# Antibody Fv variants against Bacillus anthracis protein pXO2-82

The target was the uncharacterized protein pXO2-82/BXB0112/GBAA_pXO2_0112 of Bacillus anthracis.

Target sequence: MSQNNFYMVEHVDQVKNEVHLSKYLFNKQVIVKVSEKEAAAYAEFMNGAVEHDSIPFVKYDEERGLICE

Starting Fv, numbered sequentially along each chain: VH: EVQLLESGGGLVQPGGSLRLSCAASGFGEGGLSSSWVRQAPGKGLEWVSSITGGGRYTYYADSVKGRFTISRDNSKNTLYLQMNSLRAEDTAVYYCARQVPISSFGGYGTIVWGQGTTVTVSS VL: QAVLTQPASLSASPGASASLTCTLRSGFNVGSKDIYWYQQKPGSPPQYLLRYKSDSQKQQGSGVPSRFSGSKDASANAGILLISGLQSEDEADYYCMIRRSVQMVFGGGTKLTVL

Predicted structure:
């Protein structure tokens, strides 16, 4: 119901520069190709959220295939 | 309040298999990362395996790689550990642990632990 | 190579303080890590005590007395659990833990004896 546009960063592949998103509460995955700098930033974001036992949410634009915020 | 209950422990011969389950009740935080942690008699806590909230990425201690498989069924709010090719050194109490985000002040969540299930591997 | 190193044992008198260390291996920086602490008594599961990253980023476990506190010694690359006003029920095993992504990395534990 809430968080329809929100995905969880489940994994960051810094070799392939991919951010692997999971739709929270649903069985859906999206893989987003990003720049090398963006992959490093998303890895840091994901790890920081994990250190706080929180969910690393991002907004994902399904029409553009891009992470929005 | 989230509560975790492990089951599936028992006595097994070396080379045997067991499947552990960890059922969560209280709901609310489905899709969060989960782990198995074990403690051999008289020994310390040893991380065994972790799985991401979506269930797609798994991590294993070197001591169990290739023999243990972690999985989850988010529709049943249950975590599993398939243990194959068991050895005497796998004898331990096995705990499940789950990240539980809290929307309280400070932004910090917590880790909830189960009561443990005992696995004994002996001839 | 162990990531976290804890002394195997420590003794202290009732009413005194005990300082338990958790030293991170070279390649890790204690300043960037939340250090989790757990207490375990014989026959029981581990119990969460507290987490400490800095004085502004810390959390006390539910029902954990304020005489338990966390700190760090940056020069030793170590997290510290301080237990003041030691009581006989504080005799237990104490584990530190850090996260590596979703992984949990434990120290070997310290057995605290209250004499």
């Amino acid at each position: 119901m809430s968080q329809n546009n929100f995905y969880m960063v489940e994994h960051v592949d810094q070799v392939k520069n991919e951010v692997h998103l999971s739709k929270y509460l649903f069985n859906k995955q999206v893989i987003v190709k990003v720049s090398e700098k963006e992959a490093a930033a998303y890895a840091e974001f994901m790890n920081g959220a994990v250190e706080h036992d929180s969910i690393p949410f991002v907004k994902y634009d399904e029409e553009r295939g891009l992470i929005c915020e | 309040e989230v509560q975790l209950l492990e089951s599936g422990g028992g006595l097994v011969q070396p080379g045997g298999s067991l499947r552990l389950s960890c059922a969560a009740s209280g709901f609310g935080e489905g899709g969060l990362s989960s782990s198995w942690v074990r403690q051999a008699p008289g020994k310390g806590l040893e991380w065994v395996s972790s799985i991401t909230g979506g269930g797609r990425y798994t991590y294993y201690a070197d001591s169990v790689k290739g023999r243990f498989t972690i999985s989850r069924d988010n529709s049943k709010n249950t975590l599993y550990l398939q243990m194959n090719s068991l050895r005497a050194e796998d004898t331990a109490v096995y705990y499940c642990a789950r990240q539980v985000p809290i929307s309280s002040f400070g932004g910090y969540g917590t880790i909830v632990w189960g009561q443990g299930t005992t696995v004994t591997v002996s001839s | 190579q162990a990531v976290l190193t804890q002394p195997a044992s420590l003794s202290a008198s009732p009413g005194a303080s005990a300082s338990l260390t958790c030293t991170l291996r070279s390649g890790f920086n204690v300043g960037s890590k939340d250090i989790y602490w757990y207490q375990q008594k014989p026959g029981s599961p581990p119990q969460y005590l507290l987490r400490y990253k800095s004085d502004s980023q810390k959390q006390q476990g539910s029902g954990v007395p304020s005489r338990f506190s966390g700190s760090k010694d940056a020069s030793a690359n170590a997290g510290i659990l301080l237990i003041s006003g030691l009581q006989s029920e504080d005799e237990a095993d104490y584990y530190c833990m850090i996260r590596r992504s979703v992984q949990m990395v434990f120290g070997g534990g310290t057995k605290l004896t209250v004499l």

All structures and binding changes described here came from computational prediction, not from measurement.

## Step 1: heavy p.Gly54Arg

Heavy p.Gly54Arg was predicted to be detrimental to binding relative to the starting design, which remained the parent (the best design so far). In CDR-H2, the glycine backbone had hydrogen-bonded to target Glu10. Arginine may have been hard to accommodate there, but the variant could not be placed reliably on the target.

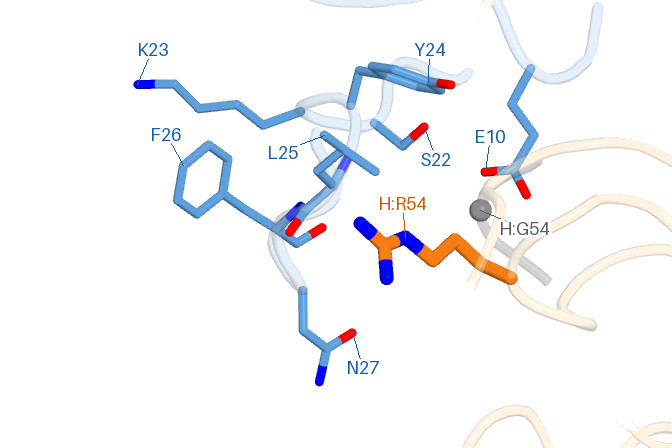
Heavy p.Gly54Arg, with the old residue in gray, the new side chain in orange, and target Glu10 and Ser22 to Asn27 in blue. Dashes in these pictures mark polar contacts in a single prediction; the description keeps to bonds found in a majority of the models.

## Step 2: light p.Lys33Arg

Light p.Lys33Arg, when placed in the parent, shifted predicted binding unfavorably and was dropped. The CDR-L1 lysine had formed a salt bridge with target Glu51. Arginine preserved the charge, so its broader tip may have fitted less well, although no dependable pose emerged to show this.

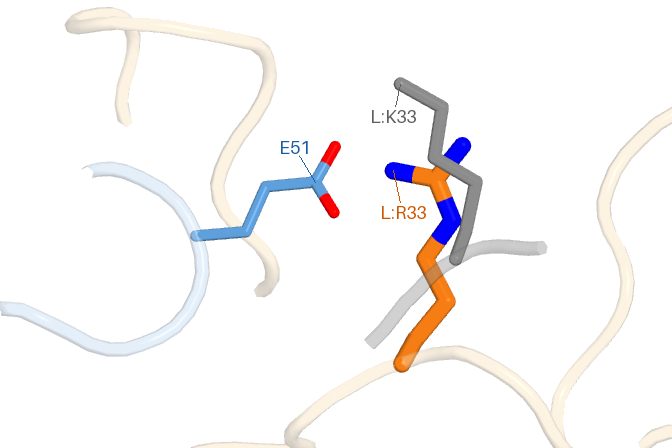
Light p.Lys33Arg beside target Glu51.

## Step 3: heavy p.Tyr57Lys

The expected effect of heavy p.Tyr57Lys on affinity was detrimental, and tyrosine stayed. This CDR-H2 residue had rested against target Glu10, His11 and His20 and hydrogen-bonded to target His20 and Gln29. The variant's pose was uncertain, but a flexible lysine presumably could not replace a flat ring, even with an acidic partner nearby.

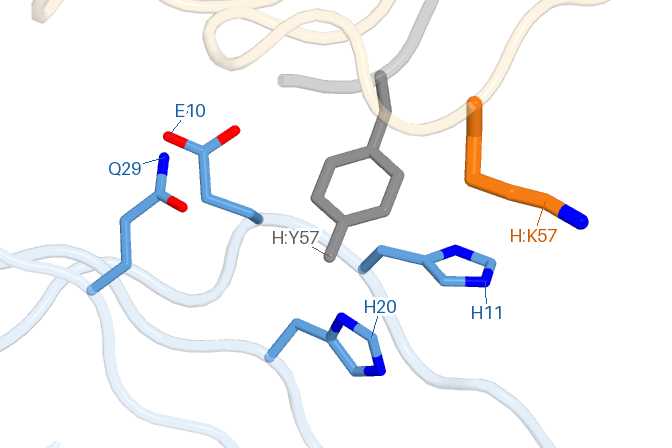
Heavy p.Tyr57Lys among target Glu10, His11, His20 and Gln29.

## Step 4: light p.Ser101Asn

The modelled outcome of light p.Ser101Asn for engagement of the target was a loss, and the edit was discarded. The CDR-L3 serine had only grazed target Asn47 and Val50, on a helix. With no trustworthy placement for the variant, the contacts left the loss unexplained.

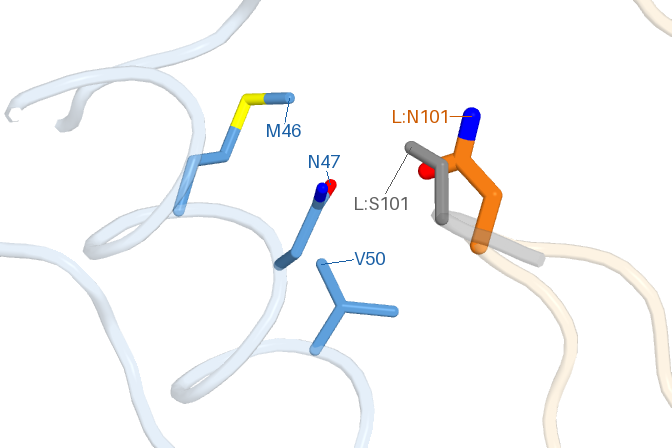
Light p.Ser101Asn near target Met46, Asn47 and Val50.

## Step 5: heavy p.Arg56Asn

The heavy p.Arg56Asn variant's engagement with the target was predicted to fade, so the parent stood. The CDR-H2 arginine had held target Glu10 through a salt bridge and a backbone hydrogen bond while lying against target Gln29. Asparagine's shorter reach and lack of charge were plausible causes, though its position remained unresolved.

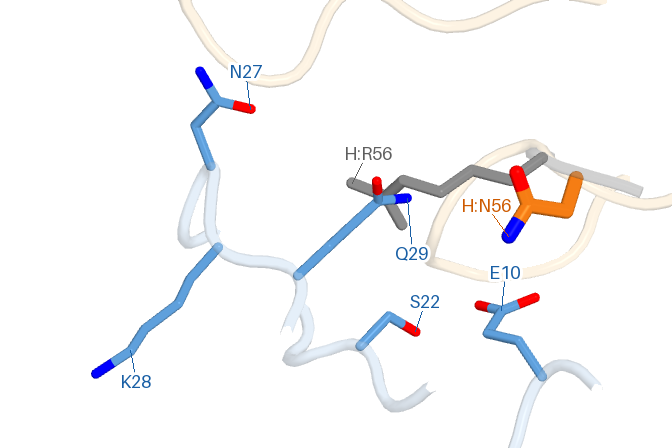
Heavy p.Arg56Asn with target Glu10, Asn27 and Gln29.

## Step 6: heavy p.Tyr108Leu

Relative to the parent, heavy p.Tyr108Leu was predicted to be neutral for binding and was not adopted. The CDR-H3 tyrosine had packed against target His52, whereas leucine merely brushed target His52, Asp53 and Ser54. The pose shifted, bringing heavy Phe105 onto target Gln3 but breaking backbone hydrogen bonds to target Glu10. Gains and losses may have cancelled.

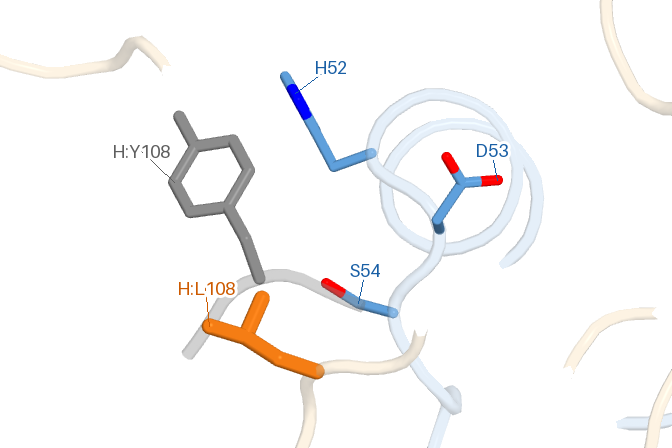
Heavy p.Tyr108Leu near target His52, Asp53 and Ser54, with the old binder laid onto the new pose.

## Step 7: light p.Val102Tyr

Placing light p.Val102Tyr in the parent shifted predicted binding favorably, and the variant became the new parent. Valine in CDR-L3 had scarcely reached target Val50, whereas tyrosine packed against it. The larger ring probably covered this hydrophobic helix residue more fully. Elsewhere, heavy Leu32 settled against target Val50 and Asp53, and light Asp34 gained a hydrogen bond to target His52.

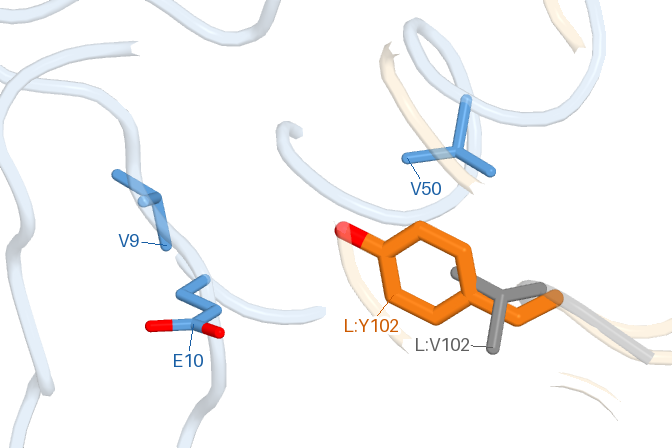
Light p.Val102Tyr with target Val9, Glu10 and Val50.

## Step 8: heavy p.Tyr57Ser

The computed effect of heavy p.Tyr57Ser on affinity was strongly detrimental, and the edit was rejected. No reliable pose was obtained. Serine kept a hydroxyl but was probably too short to reproduce tyrosine's hydrogen bonds to target His20 and Gln29. Like lysine, it also lacked a ring to lay against the target's strands.

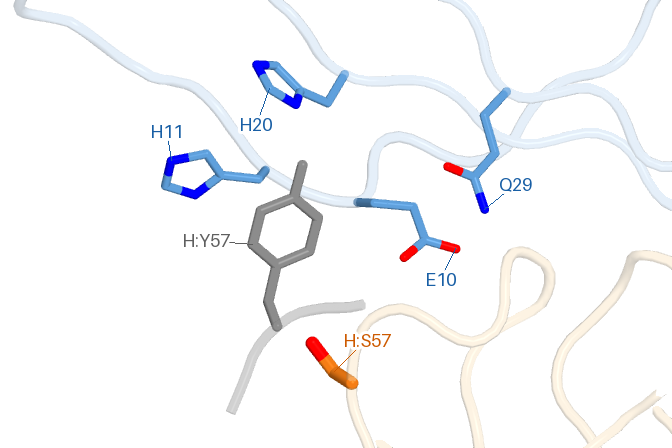
Heavy p.Tyr57Ser among target Glu10, His11, His20 and Gln29.

## Step 9: light p.Lys53Leu

For light p.Lys53Leu, the predicted outcome was a loss of engagement, so lysine was retained. Both residues made only glancing contact from CDR-L2 with target His52. The cost may have been indirect: despite new contacts with target Tyr24, heavy Tyr57 lost its packing on target His20 and its hydrogen bond to target Gln29. Removing a positive charge near an acidic stretch of the target may also have mattered.

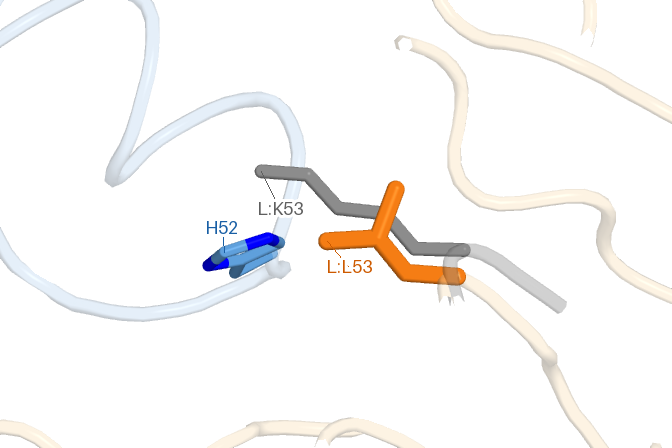
Light p.Lys53Leu beside target His52.

## Step 10: heavy p.Arg56Thr

The heavy p.Arg56Thr variant's engagement was expected to weaken, and it was set aside. Threonine kept the backbone hydrogen bond to target Glu10 but lost arginine's hydrogen bond to target Asn27 and its packing on target Gln29. Arginine had shown no salt bridge in this parent, which suggested that its reach mattered apart from its charge.

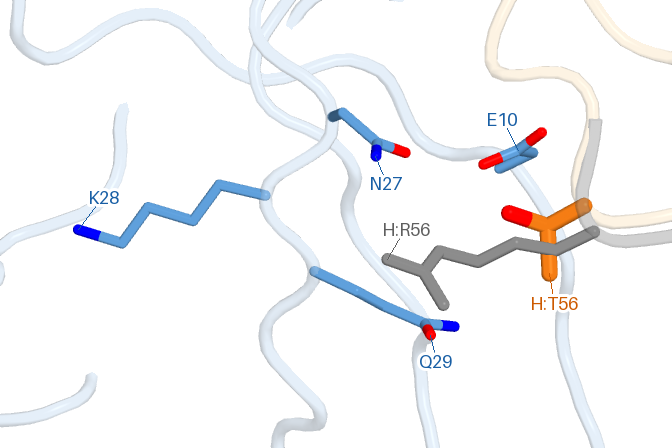
Heavy p.Arg56Thr with target Glu10, Asn27, Lys28 and Gln29.

## Step 11: heavy p.Gly31Ile

Heavy p.Gly31Ile was predicted to benefit binding relative to the parent and was carried forward. Neither residue touched the target consistently, so direct contact did not explain the gain. Replacing flexible glycine with a branched residue may have restrained CDR-H1. Light Asp34 gained contacts with target Glu51, and light Tyr102 hydrogen-bonded to the backbone of target Glu10, while light Lys33 lost its salt bridge and heavy Leu32 some packing.

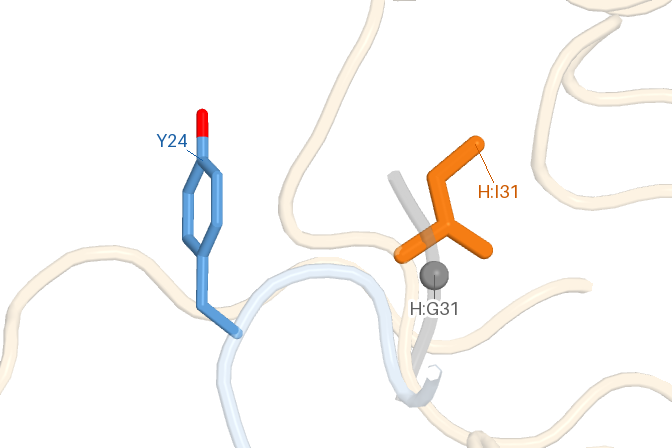
Heavy p.Gly31Ile with target Tyr24.

## Step 12: heavy p.Ser104Leu

Introduced into the parent, heavy p.Ser104Leu probably shifted modelled binding unfavorably and was not kept. The CDR-H3 serine had made no lasting contact, and leucine only skimmed target Ile55 and Phe57. Heavy Ile31 gained packing and light Lys33 recovered its salt bridge, but light Asp34 lost its contacts with target Glu51. These mixed changes offered no clear cause.

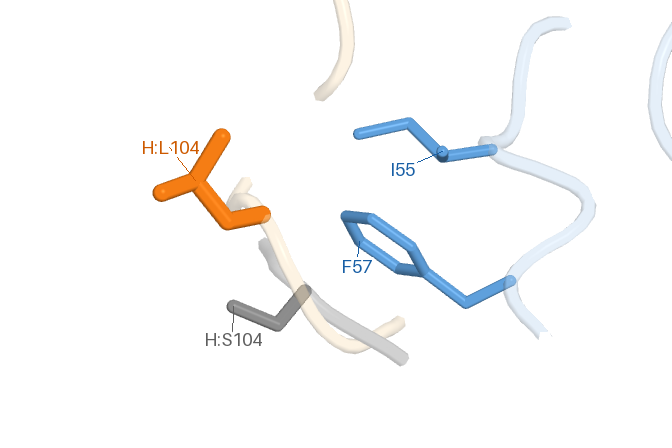
Heavy p.Ser104Leu near target Ile55 and Phe57.

## Step 13: heavy p.Gly54Arg

The expected effect of heavy p.Gly54Arg on affinity was beneficial, and the edit joined the parent. Glycine's backbone hydrogen bond to target Glu10 gave way to faint contacts with target Ser22, Lys23, Leu25 and Phe26. Heavy Ile31 now packed on target Ile55, while target Glu51 gained a salt bridge from light Lys33 and packing from light Arg99.

The same edit had been unfavorable in step 1, before light Tyr102 and heavy Ile31 were present. Its value thus appeared to depend on one or both of them, perhaps through adjustments across the interface.

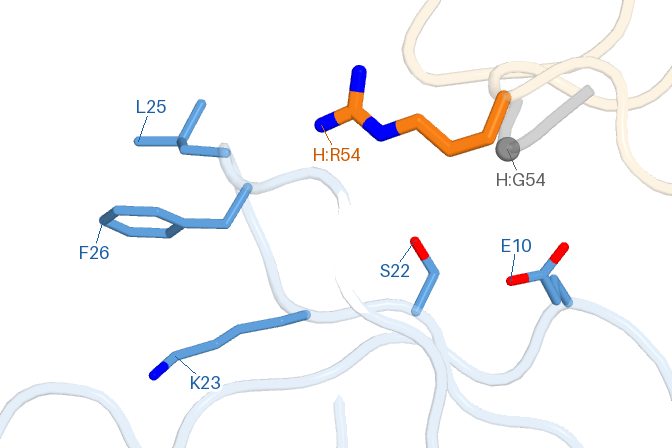
Heavy p.Gly54Arg with target Glu10, Ser22, Lys23, Leu25 and Phe26.

## Step 14: heavy p.Gly107Thr

The computed outcome of heavy p.Gly107Thr was essentially no change in engagement, and glycine stayed. Both residues lay at the interface's edge in CDR-H3, just reaching target His52 and Ser54. New heavy-chain contacts with target Tyr24 and Asp53 may have offset the loss of light-chain hydrogen bonds to target Glu51 and Asp53.

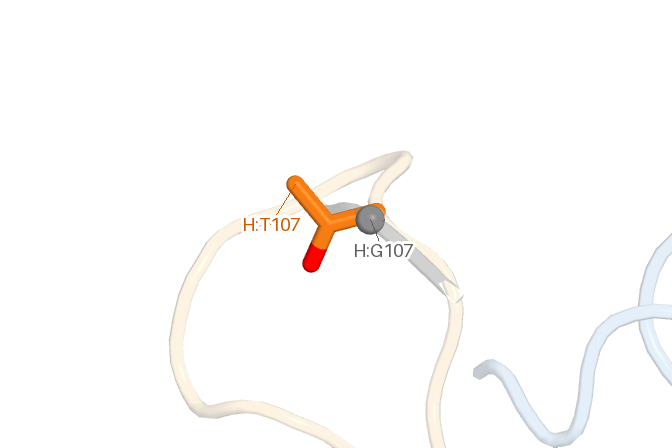
Heavy p.Gly107Thr, with no target residue close enough to be drawn.

## Step 15: heavy p.Gln99Arg

The heavy p.Gln99Arg variant's engagement was predicted to fade sharply, and it was rejected. The CDR-H3 glutamine had packed against target Asp53 and hydrogen-bonded both to it and to the backbone of target Val50. Arginine instead formed a salt bridge with target Asp53 and bonded to the backbone of target Ser54.

Heavy Ile31, Leu32 and Pro101 lost packing on target Ser54 or Ile55, suggesting that the longer side chain disturbed the fit around this loop. Light-chain arginines already paired with target Asp53, so another charge may have added little.

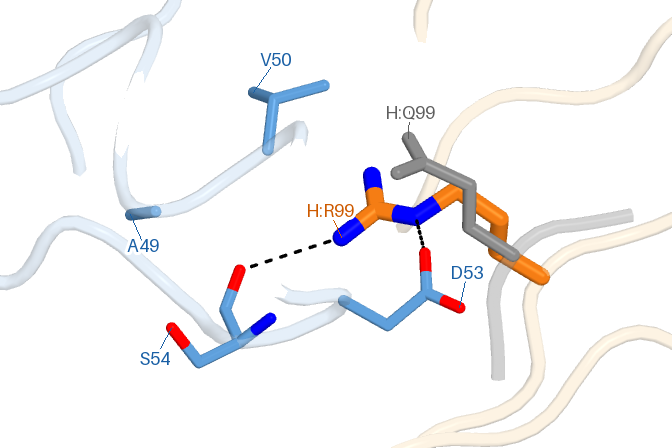
Heavy p.Gln99Arg with target Ala49, Val50, Asp53 and Ser54.

## Step 16: light p.Tyr36Leu

Compared with the parent, light p.Tyr36Leu was expected to be detrimental to binding and was dropped. The CDR-L1 tyrosine had hydrogen-bonded to target Asp53 and to the backbone of target Glu51. Leucine, shorter and without a hydroxyl, made no persistent contact, which probably accounted for the loss.

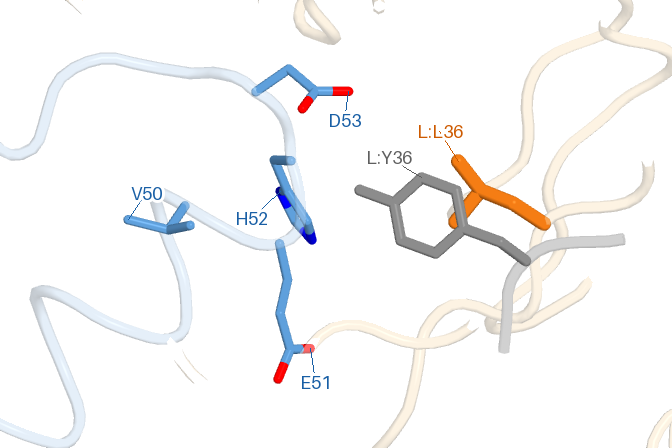
Light p.Tyr36Leu with target Val50, Glu51, His52 and Asp53.

## Step 17: heavy p.Phe105Ser

Heavy p.Phe105Ser, when placed in the parent, moved predicted binding unfavorably, so phenylalanine remained. Its ring had extended from CDR-H3 to lie against target Phe57, whereas serine found no stable partner. Losing this aromatic pairing was a plausible cause, along with heavy Leu32 exchanging target Ser54 and Ile55 for target Met8 and Asp53.

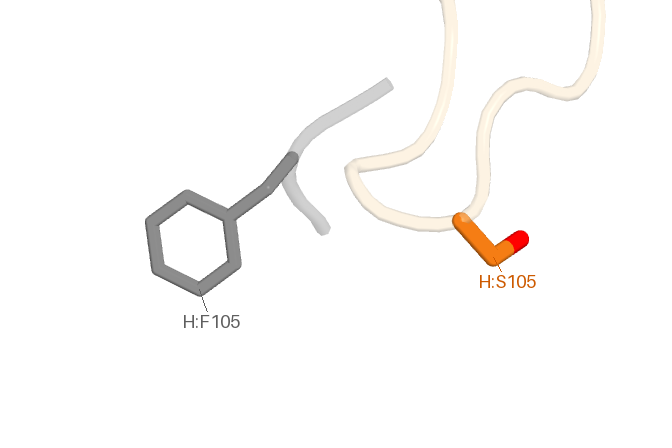
Heavy p.Phe105Ser, with the old binder laid onto the new pose and no target residue close enough to be drawn.

## Step 18: heavy p.Arg56Ser

The modelled effect of heavy p.Arg56Ser on affinity was severely detrimental, and arginine was kept. It had packed on target Glu10 and Gln29, formed a salt bridge with the former and hydrogen-bonded to target Asn27. Serine retained only marginal contact with target Glu10 and Gln29. Together with asparagine and threonine, it suggested that short, neutral side chains could not span this polar patch.

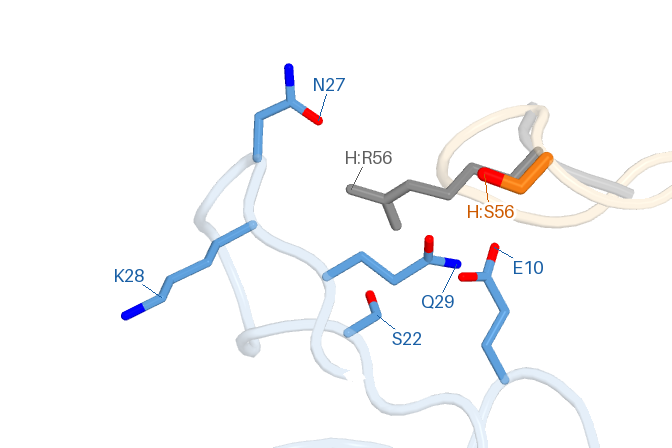
Heavy p.Arg56Ser with target Glu10, Asn27 and Gln29.

## Step 19: light p.Tyr102Phe

The predicted outcome of light p.Tyr102Phe was no appreciable change in engagement, and the parent stood. Phenylalanine preserved the packing on target Met46 and Val50 but gave up the hydrogen bond to the backbone of target Glu10. The ring, more than the hydroxyl, therefore seemed responsible for the advantage over valine.

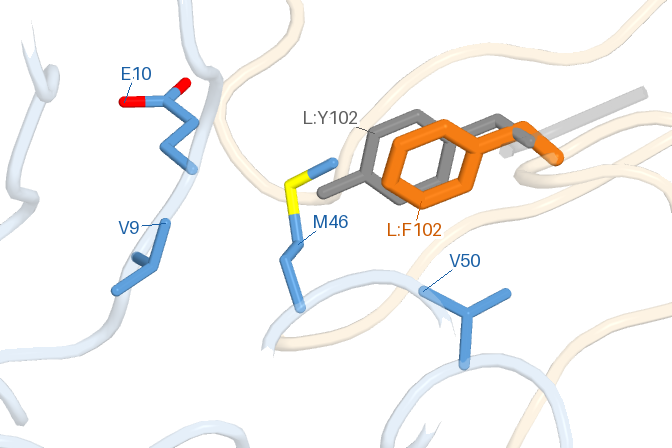
Light p.Tyr102Phe with target Val9, Glu10, Met46 and Val50.

## The design with light p.Val102Tyr/heavy p.Gly31Ile/heavy p.Gly54Arg

The best design overall carried light p.Val102Tyr/heavy p.Gly31Ile/heavy p.Gly54Arg. Its predicted binding was far better than that of the starting Fv, and its interface was modelled with moderate confidence.

Final sequence: VH: EVQLLESGGGLVQPGGSLRLSCAASGFGEGILSSSWVRQAPGKGLEWVSSITGRGRYTYYADSVKGRFTISRDNSKNTLYLQMNSLRAEDTAVYYCARQVPISSFGGYGTIVWGQGTTVTVSS VL: QAVLTQPASLSASPGASASLTCTLRSGFNVGSKDIYWYQQKPGSPPQYLLRYKSDSQKQQGSGVPSRFSGSKDASANAGILLISGLQSEDEADYYCMIRRSYQMVFGGGTKLTVL

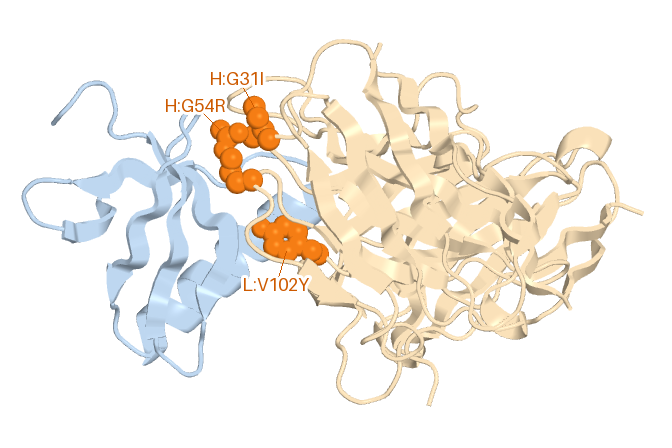
The whole final complex, with the target in pale blue, the binder in pale orange and the side chains that differ from the start as orange spheres.

## What the predictions favored

Around target Glu51, His52 and Asp53, the predictions favored a close-fitting polar network. Heavy Gln99 and light Tyr36 supplied hydrogen bonds, while light Lys33, Arg51 and Arg99 supplied salt bridges. Around target Glu10, His20 and Gln29, they favored a long, positive arginine at heavy 56 and tyrosine's ring and hydroxyl at heavy 57.

The hydrophobic patches were best served by an aromatic ring at light 102, against target Met46 and Val50, and by phenylalanine at heavy 105, against target Phe57. Isoleucine was preferred to glycine at heavy 31 and eventually packed on target Met8 and Ile55. Arginine at heavy 54 was favored only in the background containing heavy Ile31 and light Tyr102.

The predictions argued against shortening heavy Arg56, removing the rings of heavy Tyr57, heavy Phe105 or light Tyr36, and placing arginine at heavy 99 merely to gain a salt bridge. Arginine at light 33, leucine at light 53, asparagine at light 101 and probably leucine at heavy 104 were also disfavored, whereas heavy 107 and 108 tolerated the edits tried. Complementary charge appeared useful only where the side chain's length and shape also suited the site.